Mutating a nanobody against a DtxR-type helix-turn-helix protein

The target was an HTH dtxR-type domain-containing protein from the Terrabacteria group, possibly a single domain of it.

Target sequence: MQIHESAEDYLEKILMLREENGHVRSVEIANAMGYSKPSISIAMKHLRENGLVRMDTENFIYLTEEGEAIASRIYDRHQTLTQLFVKLGVPSDIAERDACKVEHDLSPESFAALKECSRRL

Starting nanobody, numbered sequentially along the chain: QVQLVESGGGSVQAGGSLRLSCAASGQASRRRVRGWFRQAPGKEREGVAALDKMTLVTYYADSVKGRFTVSLDNAKNTVYLQMNSLKPEDTALYYCAAYSSKKSLTLKPADVAYWGQGTQVTVSA

A model of the two together, with the target as the first chain:
């Protein structure tokens, strides 16, 4: 499935908020990402229509199996790149910020090579 | 449900070494901050070490700095505590922990969401 970089950001954020709070609602996503409520509503509808999230009757948001796979893939990239930058001497707050800038752009081949390099450091 | 399982405890002479392991599953495996705590008989549970899985930043209690090292094996979802130069004062039940928040590294039990069952470390003179 092809999805936009912004969709990957939403899925990753949903996964991160779930780890922090256990459950996720649209308002938490809006607050965490600094987006308007209407923008989040449109994004959640798109994710739902593509089978990446579902919502219960109390408006809690859950990742589907497919959504979980995408979110976990981007989360792995974020973690790997952050740890690589820290190993190279970058301060942790900068490392996390720069990981966000890069994590969507790497080919699978380049990411695999970076991950192996980081493991050896 | 047991989501954190410690292993590697045992008896050792003073000056010896032990490595504790903590395998995580379920919700605990997804928590960003992991830690080690210990409790000697008749004493309060105290923080020993913490690790931020995202950044690999670590924090240690003063009493163990330079002797203990916390580390992570991402592939195995396992956090380790390498304990060197052990002293009788290190004798305690050691618990691994997964924290409730990704906020700053602390050694406060109140920040812990999931506890392991504990593994005994005994250091003889």
């Amino acid at each position: 499935m092809q999805i936009h970089e912004s969709a990957e950001d939403y899925l990753e954020k949903i996964l991160m908020l779930r780890e922090e709070n256990g459950h996720v609602r649209s308002v938490e996503i809006a607050n965490a990402m600094g987006y308007s409520k209407p923008s989040i509503s449109i994004a959640m509808k798109h994710l739902r229509e593509n089978g990446l999230v579902r919502m219960d009757t109390e408006n809690f948001i859950y990742l589907t199996e497919e959504g979980e796979a995408i979110a976990s893939r981007i989360y792995d990239r974020h973690q790997t790149l952050t740890q690589l930058f820290v190993k190279l001497g970058v301060p942790s707050d900068i490392a996390e910020r720069d990981a966000c800038k890069v994590e969507h752009d790497l080919s699978p081949e380049s990411f695999a090579a970076l991950k192996e390099c980081s493991r050896r450091l | 449900q047991v989501q954190l399982v410690e292993s590697g405890g045992g008896s050792v002479q003073a000056g010896g070494s032990l490595r504790l392991s903590c395998a995580a599953s379920g919700q605990a495996s997804r928590r960003r901050v992991r830690g080690w705590f210990r409790q000697a008989p008749g004493k309060e549970r105290e923080g020993v070490a913490a690790l931020d899985k995202m950044t690999l930043v670590t924090y240690y209690a003063d009493s163990v700095k330079g002797r203990f090292t916390v580390s992570l094996d991402n592939a195995k979802n396992t956090v380790y505590l390498q304990m060197n130069s052990l002293k009788p004062e290190d004798t305690a039940l050691y618990y691994c922990a997964a924290y409730s928040s990704k906020k700053s590294l602390t050694l406060k039990p109140a920040d812990v969401a999931y506890w392991g069952q504990g593994t005994q470390v005994t250091v003889s003179a």

All structures and outcomes here are computational predictions, untested by experiment.

The first variant, R30H, K53R and V57P, was predicted to bind more weakly than the starting parent sequence. In the parent, the nanobody's CDR1 residue R30 lay against target E19, near the like-charged R18. In CDR2, K53 made backbone hydrogen bonds with target Q79 and Q83, and V57 grazed target S92. Proline may have strained that loop, but the variant could not be placed reliably, so its contacts are unknown.

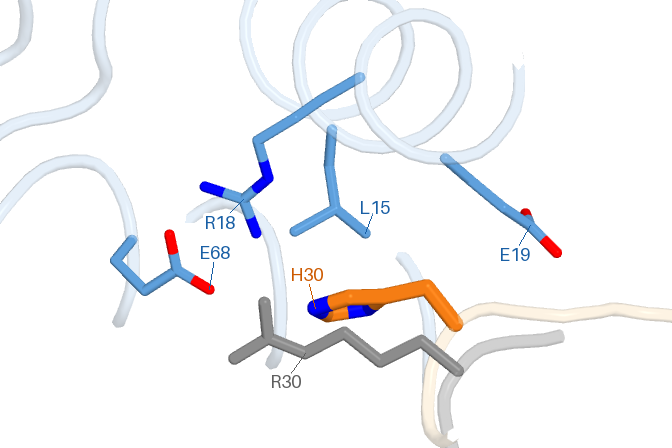
R30H near target L15, R18, E19 and E68, with the old side chain gray, the new one orange and target residues blue. In every panel, a dashed line is a polar contact in that particular model; the text follows the consensus of the predictions, so the two can differ.

R30Q, K53I and M54Q together were predicted to weaken binding. CDR2 residue M54 had nestled among target Y75, H78, Q79, T82 and E96. Glutamine is similar in length but more polar, and may have suited this patch less, although the binding mode was uncertain.

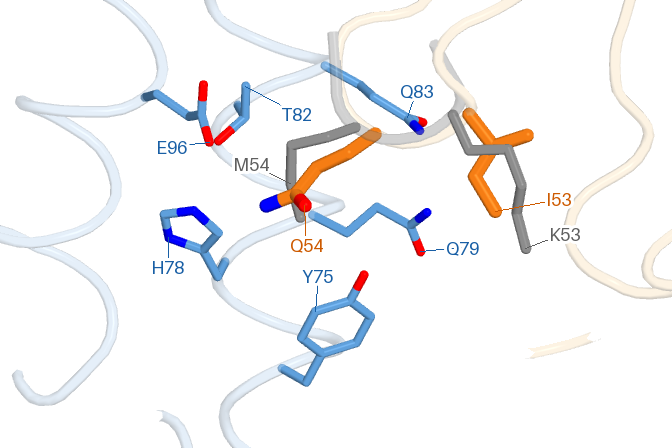
M54Q and K53I, overlaid on the parent pose, near target Y75, H78, Q79, T82, Q83 and E96.

With R30G and T55Y, predicted binding was weaker. Glycine removed the side chain that met target E19, while tyrosine added bulk where CDR2's small T55 rested on target S92. Either could have mattered, and no dependable structure distinguished them.

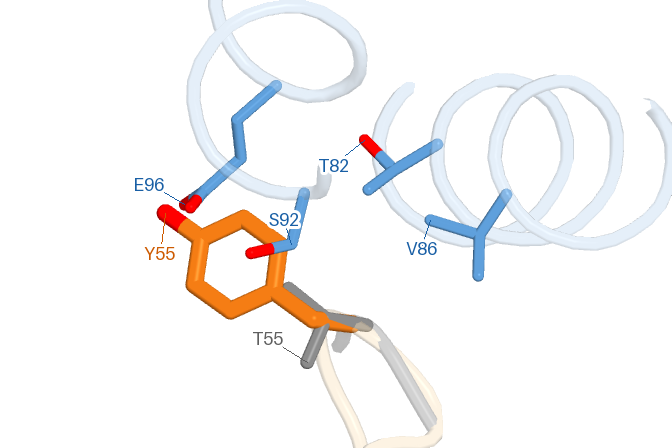
T55Y, overlaid on the parent pose, near target T82, V86, S92 and E96.

The R30Y and R32G variant was predicted to bind more weakly. R32, in CDR1, had formed a salt bridge with target E96, which glycine cannot do. That loss is a plausible cause, though the variant's position on the target was unresolved.

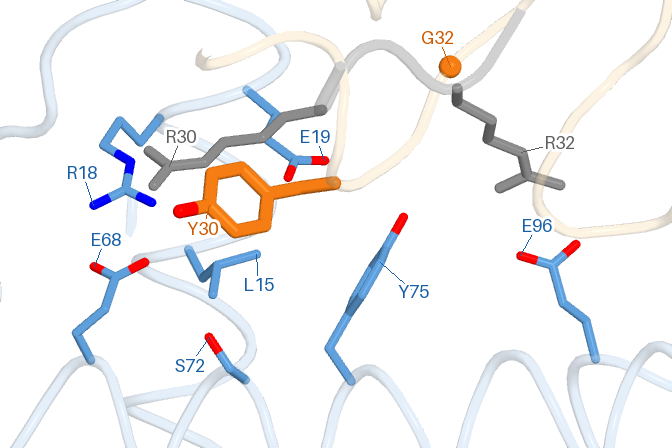
R30Y and R32G, overlaid on the parent pose, near target R18, E19, Y75 and E96.

Combining R30L, L56F and V57R was predicted to weaken binding. CDR2 residue L56 had leaned on target Q83. A rigid ring there, or a long charged neighbor at 57, may have fitted poorly, but the modelled complex was too uncertain to tell.

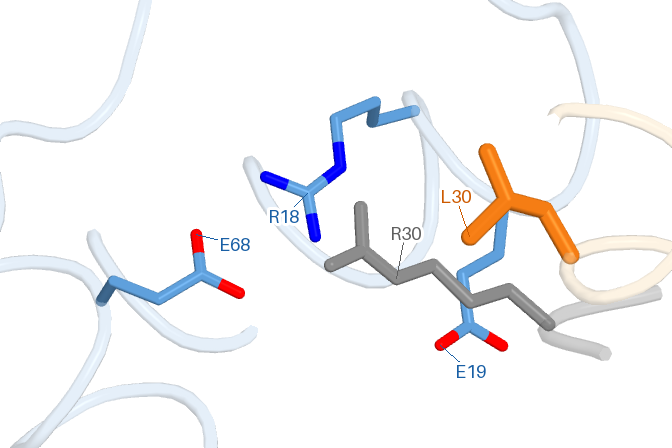
R30L near target R18, E19 and E68.

R30A with K102L gave weaker predicted binding. K102, in CDR3, had formed a salt bridge with target E20. The mutations removed positive charges beside target E19 and E20, perhaps costing attraction to this acidic loop, and no clear binding mode emerged.

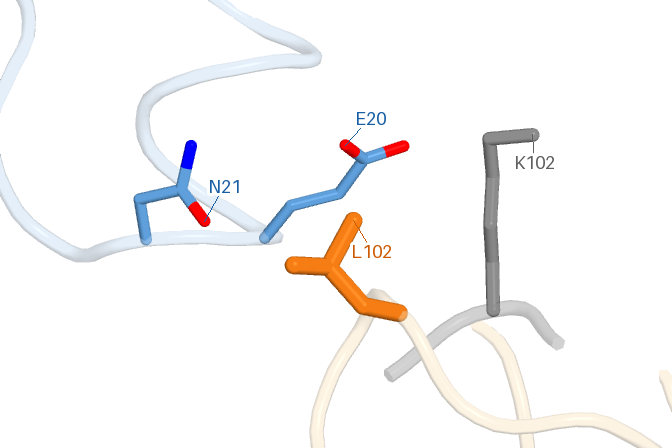
K102L, overlaid on the parent pose, near target E20 and N21.

T55D and V57I were together predicted to weaken binding. Both positions had touched target S92, the second only lightly. Aspartate may have been unwelcome near the acidic target E96, though no trustworthy structure showed this.

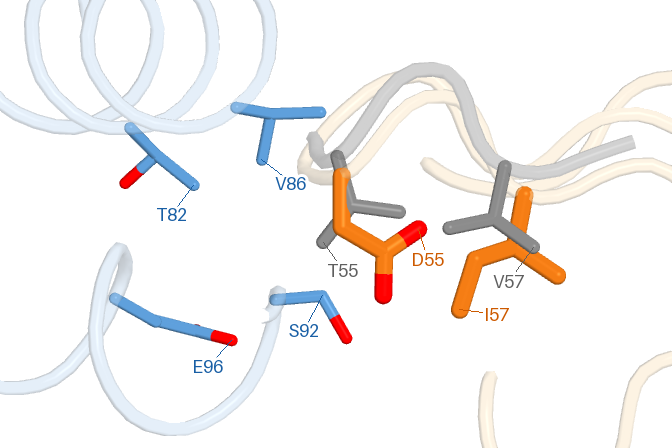
T55D and V57I near target T82, V86, S92 and E96.

The variant carrying R30Y, R31A and M54F was predicted to bind more tightly and became the parent sequence. The nanobody shifted on the target. F54 kept methionine's contacts with target Y75, H78, Q79, T82 and E96 and gained a backbone hydrogen bond with Q83, while nanobody K53 lost its own. Y30 lay along target E19 through G22, and nanobody Q27 bonded to the backbone of target N21. R31 had only brushed target E19 and E20, and A31 made no lasting contact.

A phenyl ring plausibly suited the surface around target Y75 and H78, but no mutation was isolated. R30Y had also appeared alongside R32G, so its companions evidently mattered.

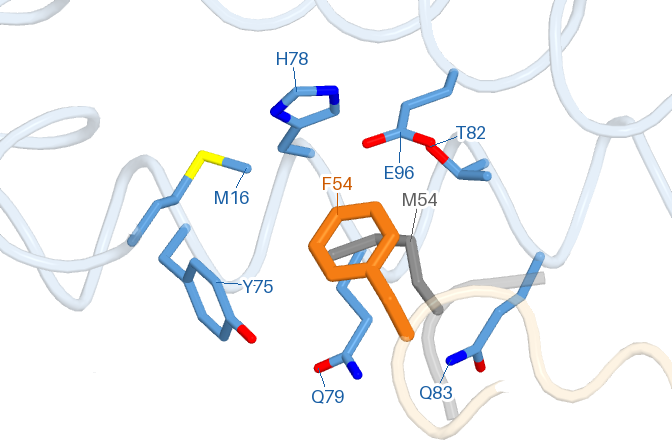
M54F near target M16, Y75, H78, Q79, T82, Q83 and E96.

Y30R with F54I was predicted to bind much more weakly than this new parent. Both newly introduced rings were gone, and the nanobody had no reliable placement. Arginine restored a positive charge near target R18, and branched isoleucine may have covered the Y75 patch poorly.

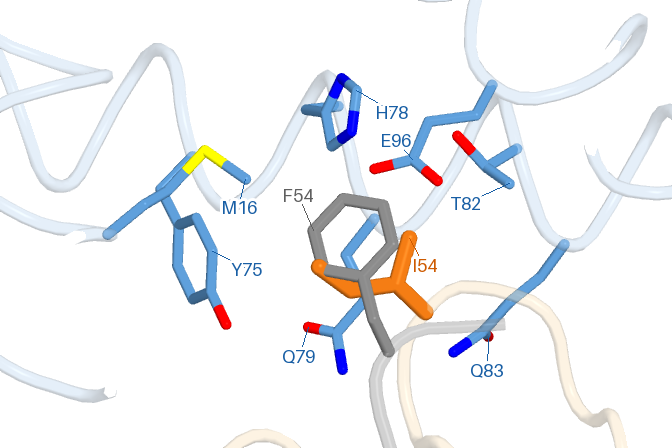
F54I near target M16, Y75, H78, Q79, T82, Q83 and E96.

F54P and V57T were predicted to weaken binding greatly. Proline lacks both the ring that met target Y75 and a backbone NH, while threonine added polarity where V57 now touched target V86. These are possible causes only, since the complex was poorly defined.

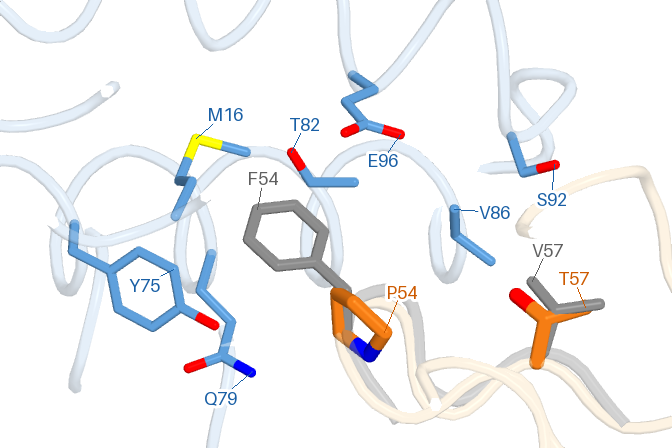
F54P and V57T, overlaid on the parent pose, near target Y75, Q79, T82, V86 and S92.

Predicted binding was weaker with L56A and K102Y. Alanine shortened the side chain resting on target Q83, and tyrosine could not preserve the salt bridge with target E20. The variant's contacts were unresolved, leaving either loss a candidate.

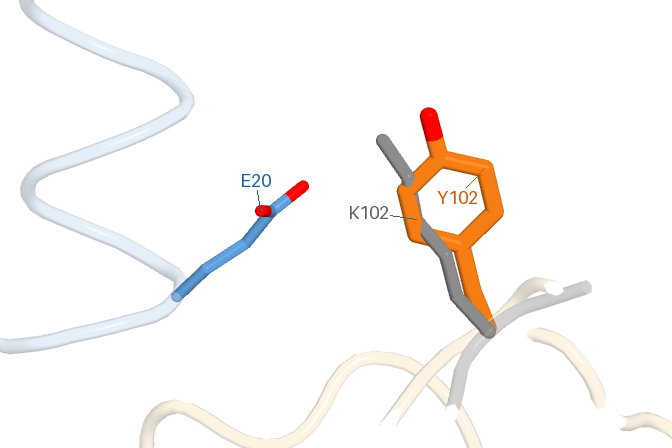
K102Y near target E20.

K53T with T58E, both in CDR2, was predicted to bind much more tightly and became the parent sequence. Where K53 had made a backbone hydrogen bond with target Q79, T53 hydrogen-bonded to Q79 and recovered the backbone bond with Q83. Position 58 had no persistent contact before or after.

The nanobody shifted again. Its Q27 left target N21 to bond with R18 and the backbone of L15, and its Y30 moved from target E19 and E20 to L15, S72 and Y75. A short hydroxyl side chain may have let CDR2 settle against the helix, though an indirect contribution from E58 cannot be excluded.

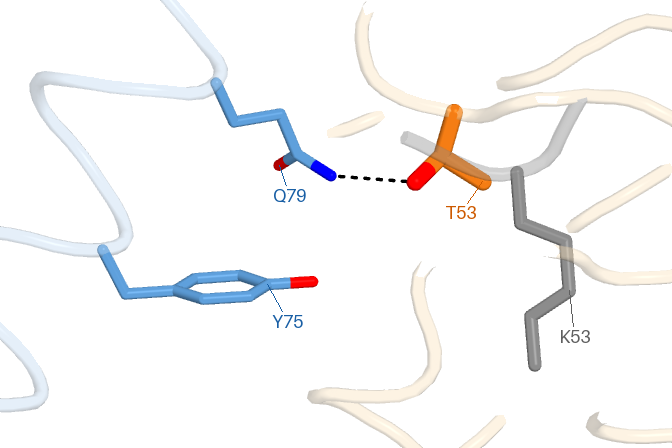
K53T near target Y75 and Q79.

Y30L and R32W were predicted to weaken binding sharply. Leucine replaced the ring lying on target L15, S72 and Y75, and tryptophan removed the charge paired with target E96. Both losses may have counted, as the nanobody's placement became uncertain.

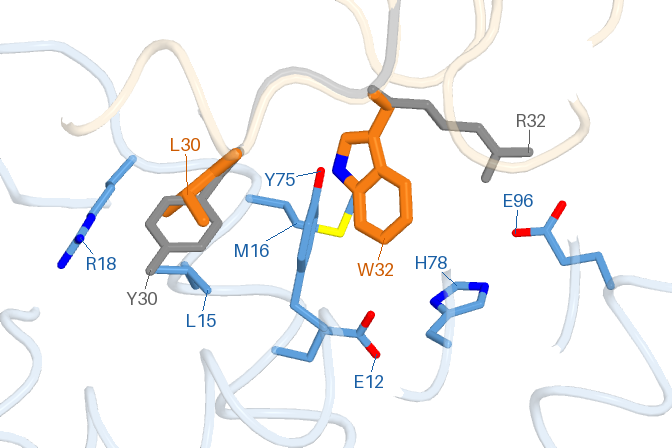
R32W and Y30L, overlaid on the parent pose, near target L15, M16, Y75, H78 and E96.

The V57K and Y99F variant was predicted to bind more tightly, and it became the parent sequence. V57 had skimmed target S92, but neither K57 nor either residue at CDR3 position 99 held a steady contact. Elsewhere, nanobody Y114 gained contact and a hydrogen bond with the backbone of target E19, while F54 lost touch with target M16. The mutated residues' own contacts did not explain the gain.

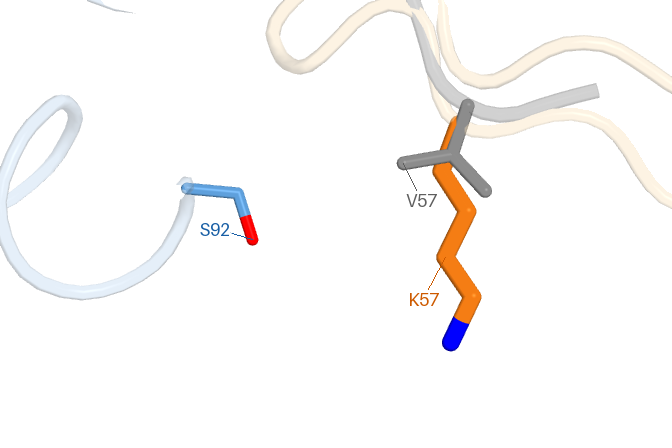
V57K near target S92.

A31R with A113D was predicted to bind much more weakly. A31 had lightly touched target Y75, whereas R31 lay against E19. CDR3's A113 had grazed target E19 and E20, but D113 made no steady contact. Nanobody Q27 lost its bond to target L15 and its packing against R18, and S100 lost its bond to target E19. Aspartate may have been repelled by the glutamates, or arginine may have crowded this region.

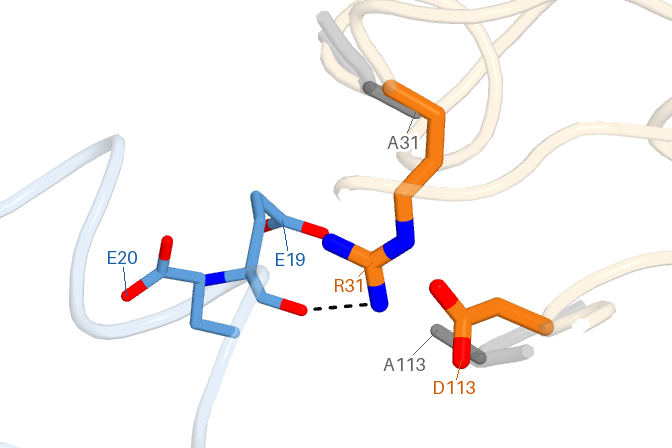
A31R and A113D near target E19 and E20.

Together, F54L, S100R and Y114H were predicted to weaken binding greatly. Besides removing the ring at 54, they altered CDR3, where S100 had bonded to target E19 and Y114 to the backbone of E19 and E20. Arginine offered a complementary charge but may have been too large. No dependable structure separated these effects.

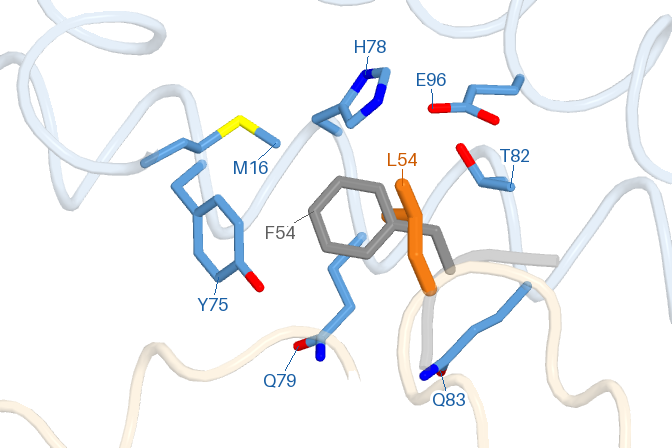
F54L near target M16, Y75, H78, Q79, T82, Q83 and E96.

F54N with S101Q gave much weaker predicted binding, with no well-defined complex. Small, polar asparagine probably could not replace the ring against target Y75 and H78. Glutamine also lengthened CDR3's S101, which had bonded to the backbone of target M16 and made a backbone hydrogen bond with E19.

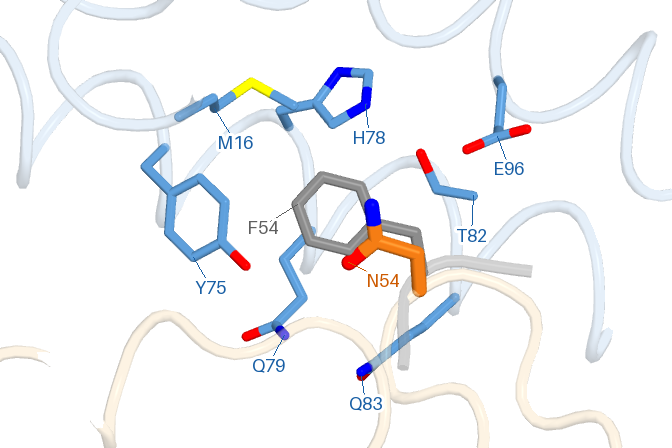
F54N near target M16, Y75, H78, Q79, T82, Q83 and E96.

The Y30N and S101I variant was predicted to bind much more weakly. Asparagine offered less surface to target L15, S72 and Y75, and isoleucine had no hydroxyl for the M16 backbone. The binding mode was unresolved, so both explanations remain inferences.

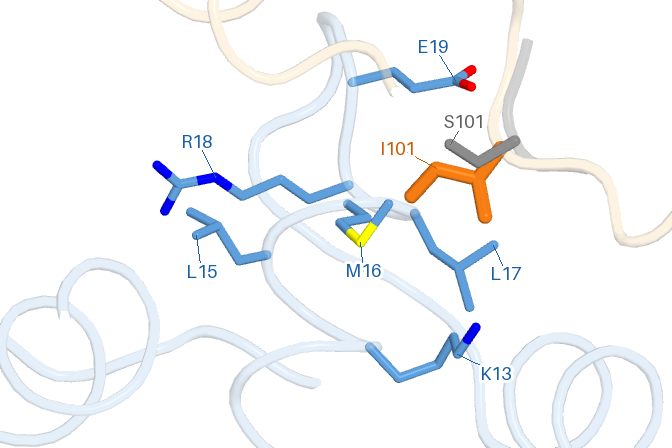
S101I, overlaid on the parent pose, near target L15, M16, L17, R18 and E19.

The best design was therefore the V57K and Y99F variant, which also carried R30Y, R31A, M54F, K53T and T58E. It was predicted to bind much more tightly than the starting nanobody, with a confidently modelled interface.

Final nanobody: QVQLVESGGGSVQAGGSLRLSCAASGQASYARVRGWFRQAPGKEREGVAALDTFTLKEYYADSVKGRFTVSLDNAKNTVYLQMNSLKPEDTALYYCAAFSSKKSLTLKPADVAYWGQGTQVTVSA

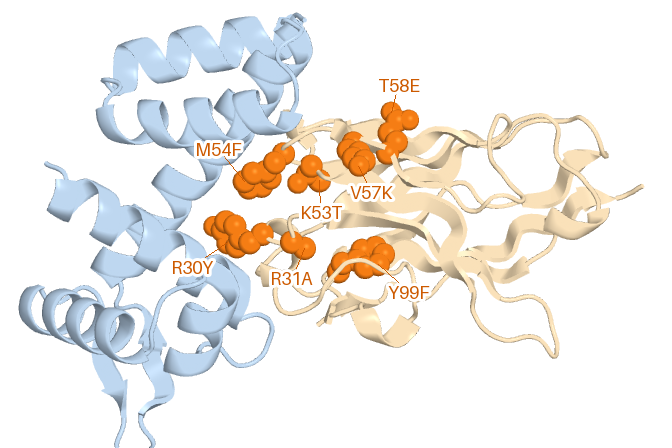
The final complex, with the target pale blue, the nanobody pale orange and side chains that differ from the start as orange spheres.

Against this target, the predictions favor aromatic side chains on the helical surface: nanobody F54 against target Y75, H78, Q79 and T82, and Y30 against L15, S72 and Y75. Nearby, they favor a small hydrogen-bonding T53 for target Q79 and Q83, a compact T55 at S92, a nonpolar L56 on Q83 and K87, and framework N74 bonding to Q83. Positive side chains meet acidic partners, R32 with target E96 and K102 with target E28 in the final complex. Around target L15 through E20, the predictions favor neutral hydrogen-bonding residues: nanobody Q27, S100, S101 and Y114.

They argue against removing the rings at 30 and 54, giving up either salt bridge, enlarging the serines at 100 and 101, or pairing arginine at 31 with aspartate at 113. Every variant combined mutations, so these preferences are better supported as combinations than as single changes.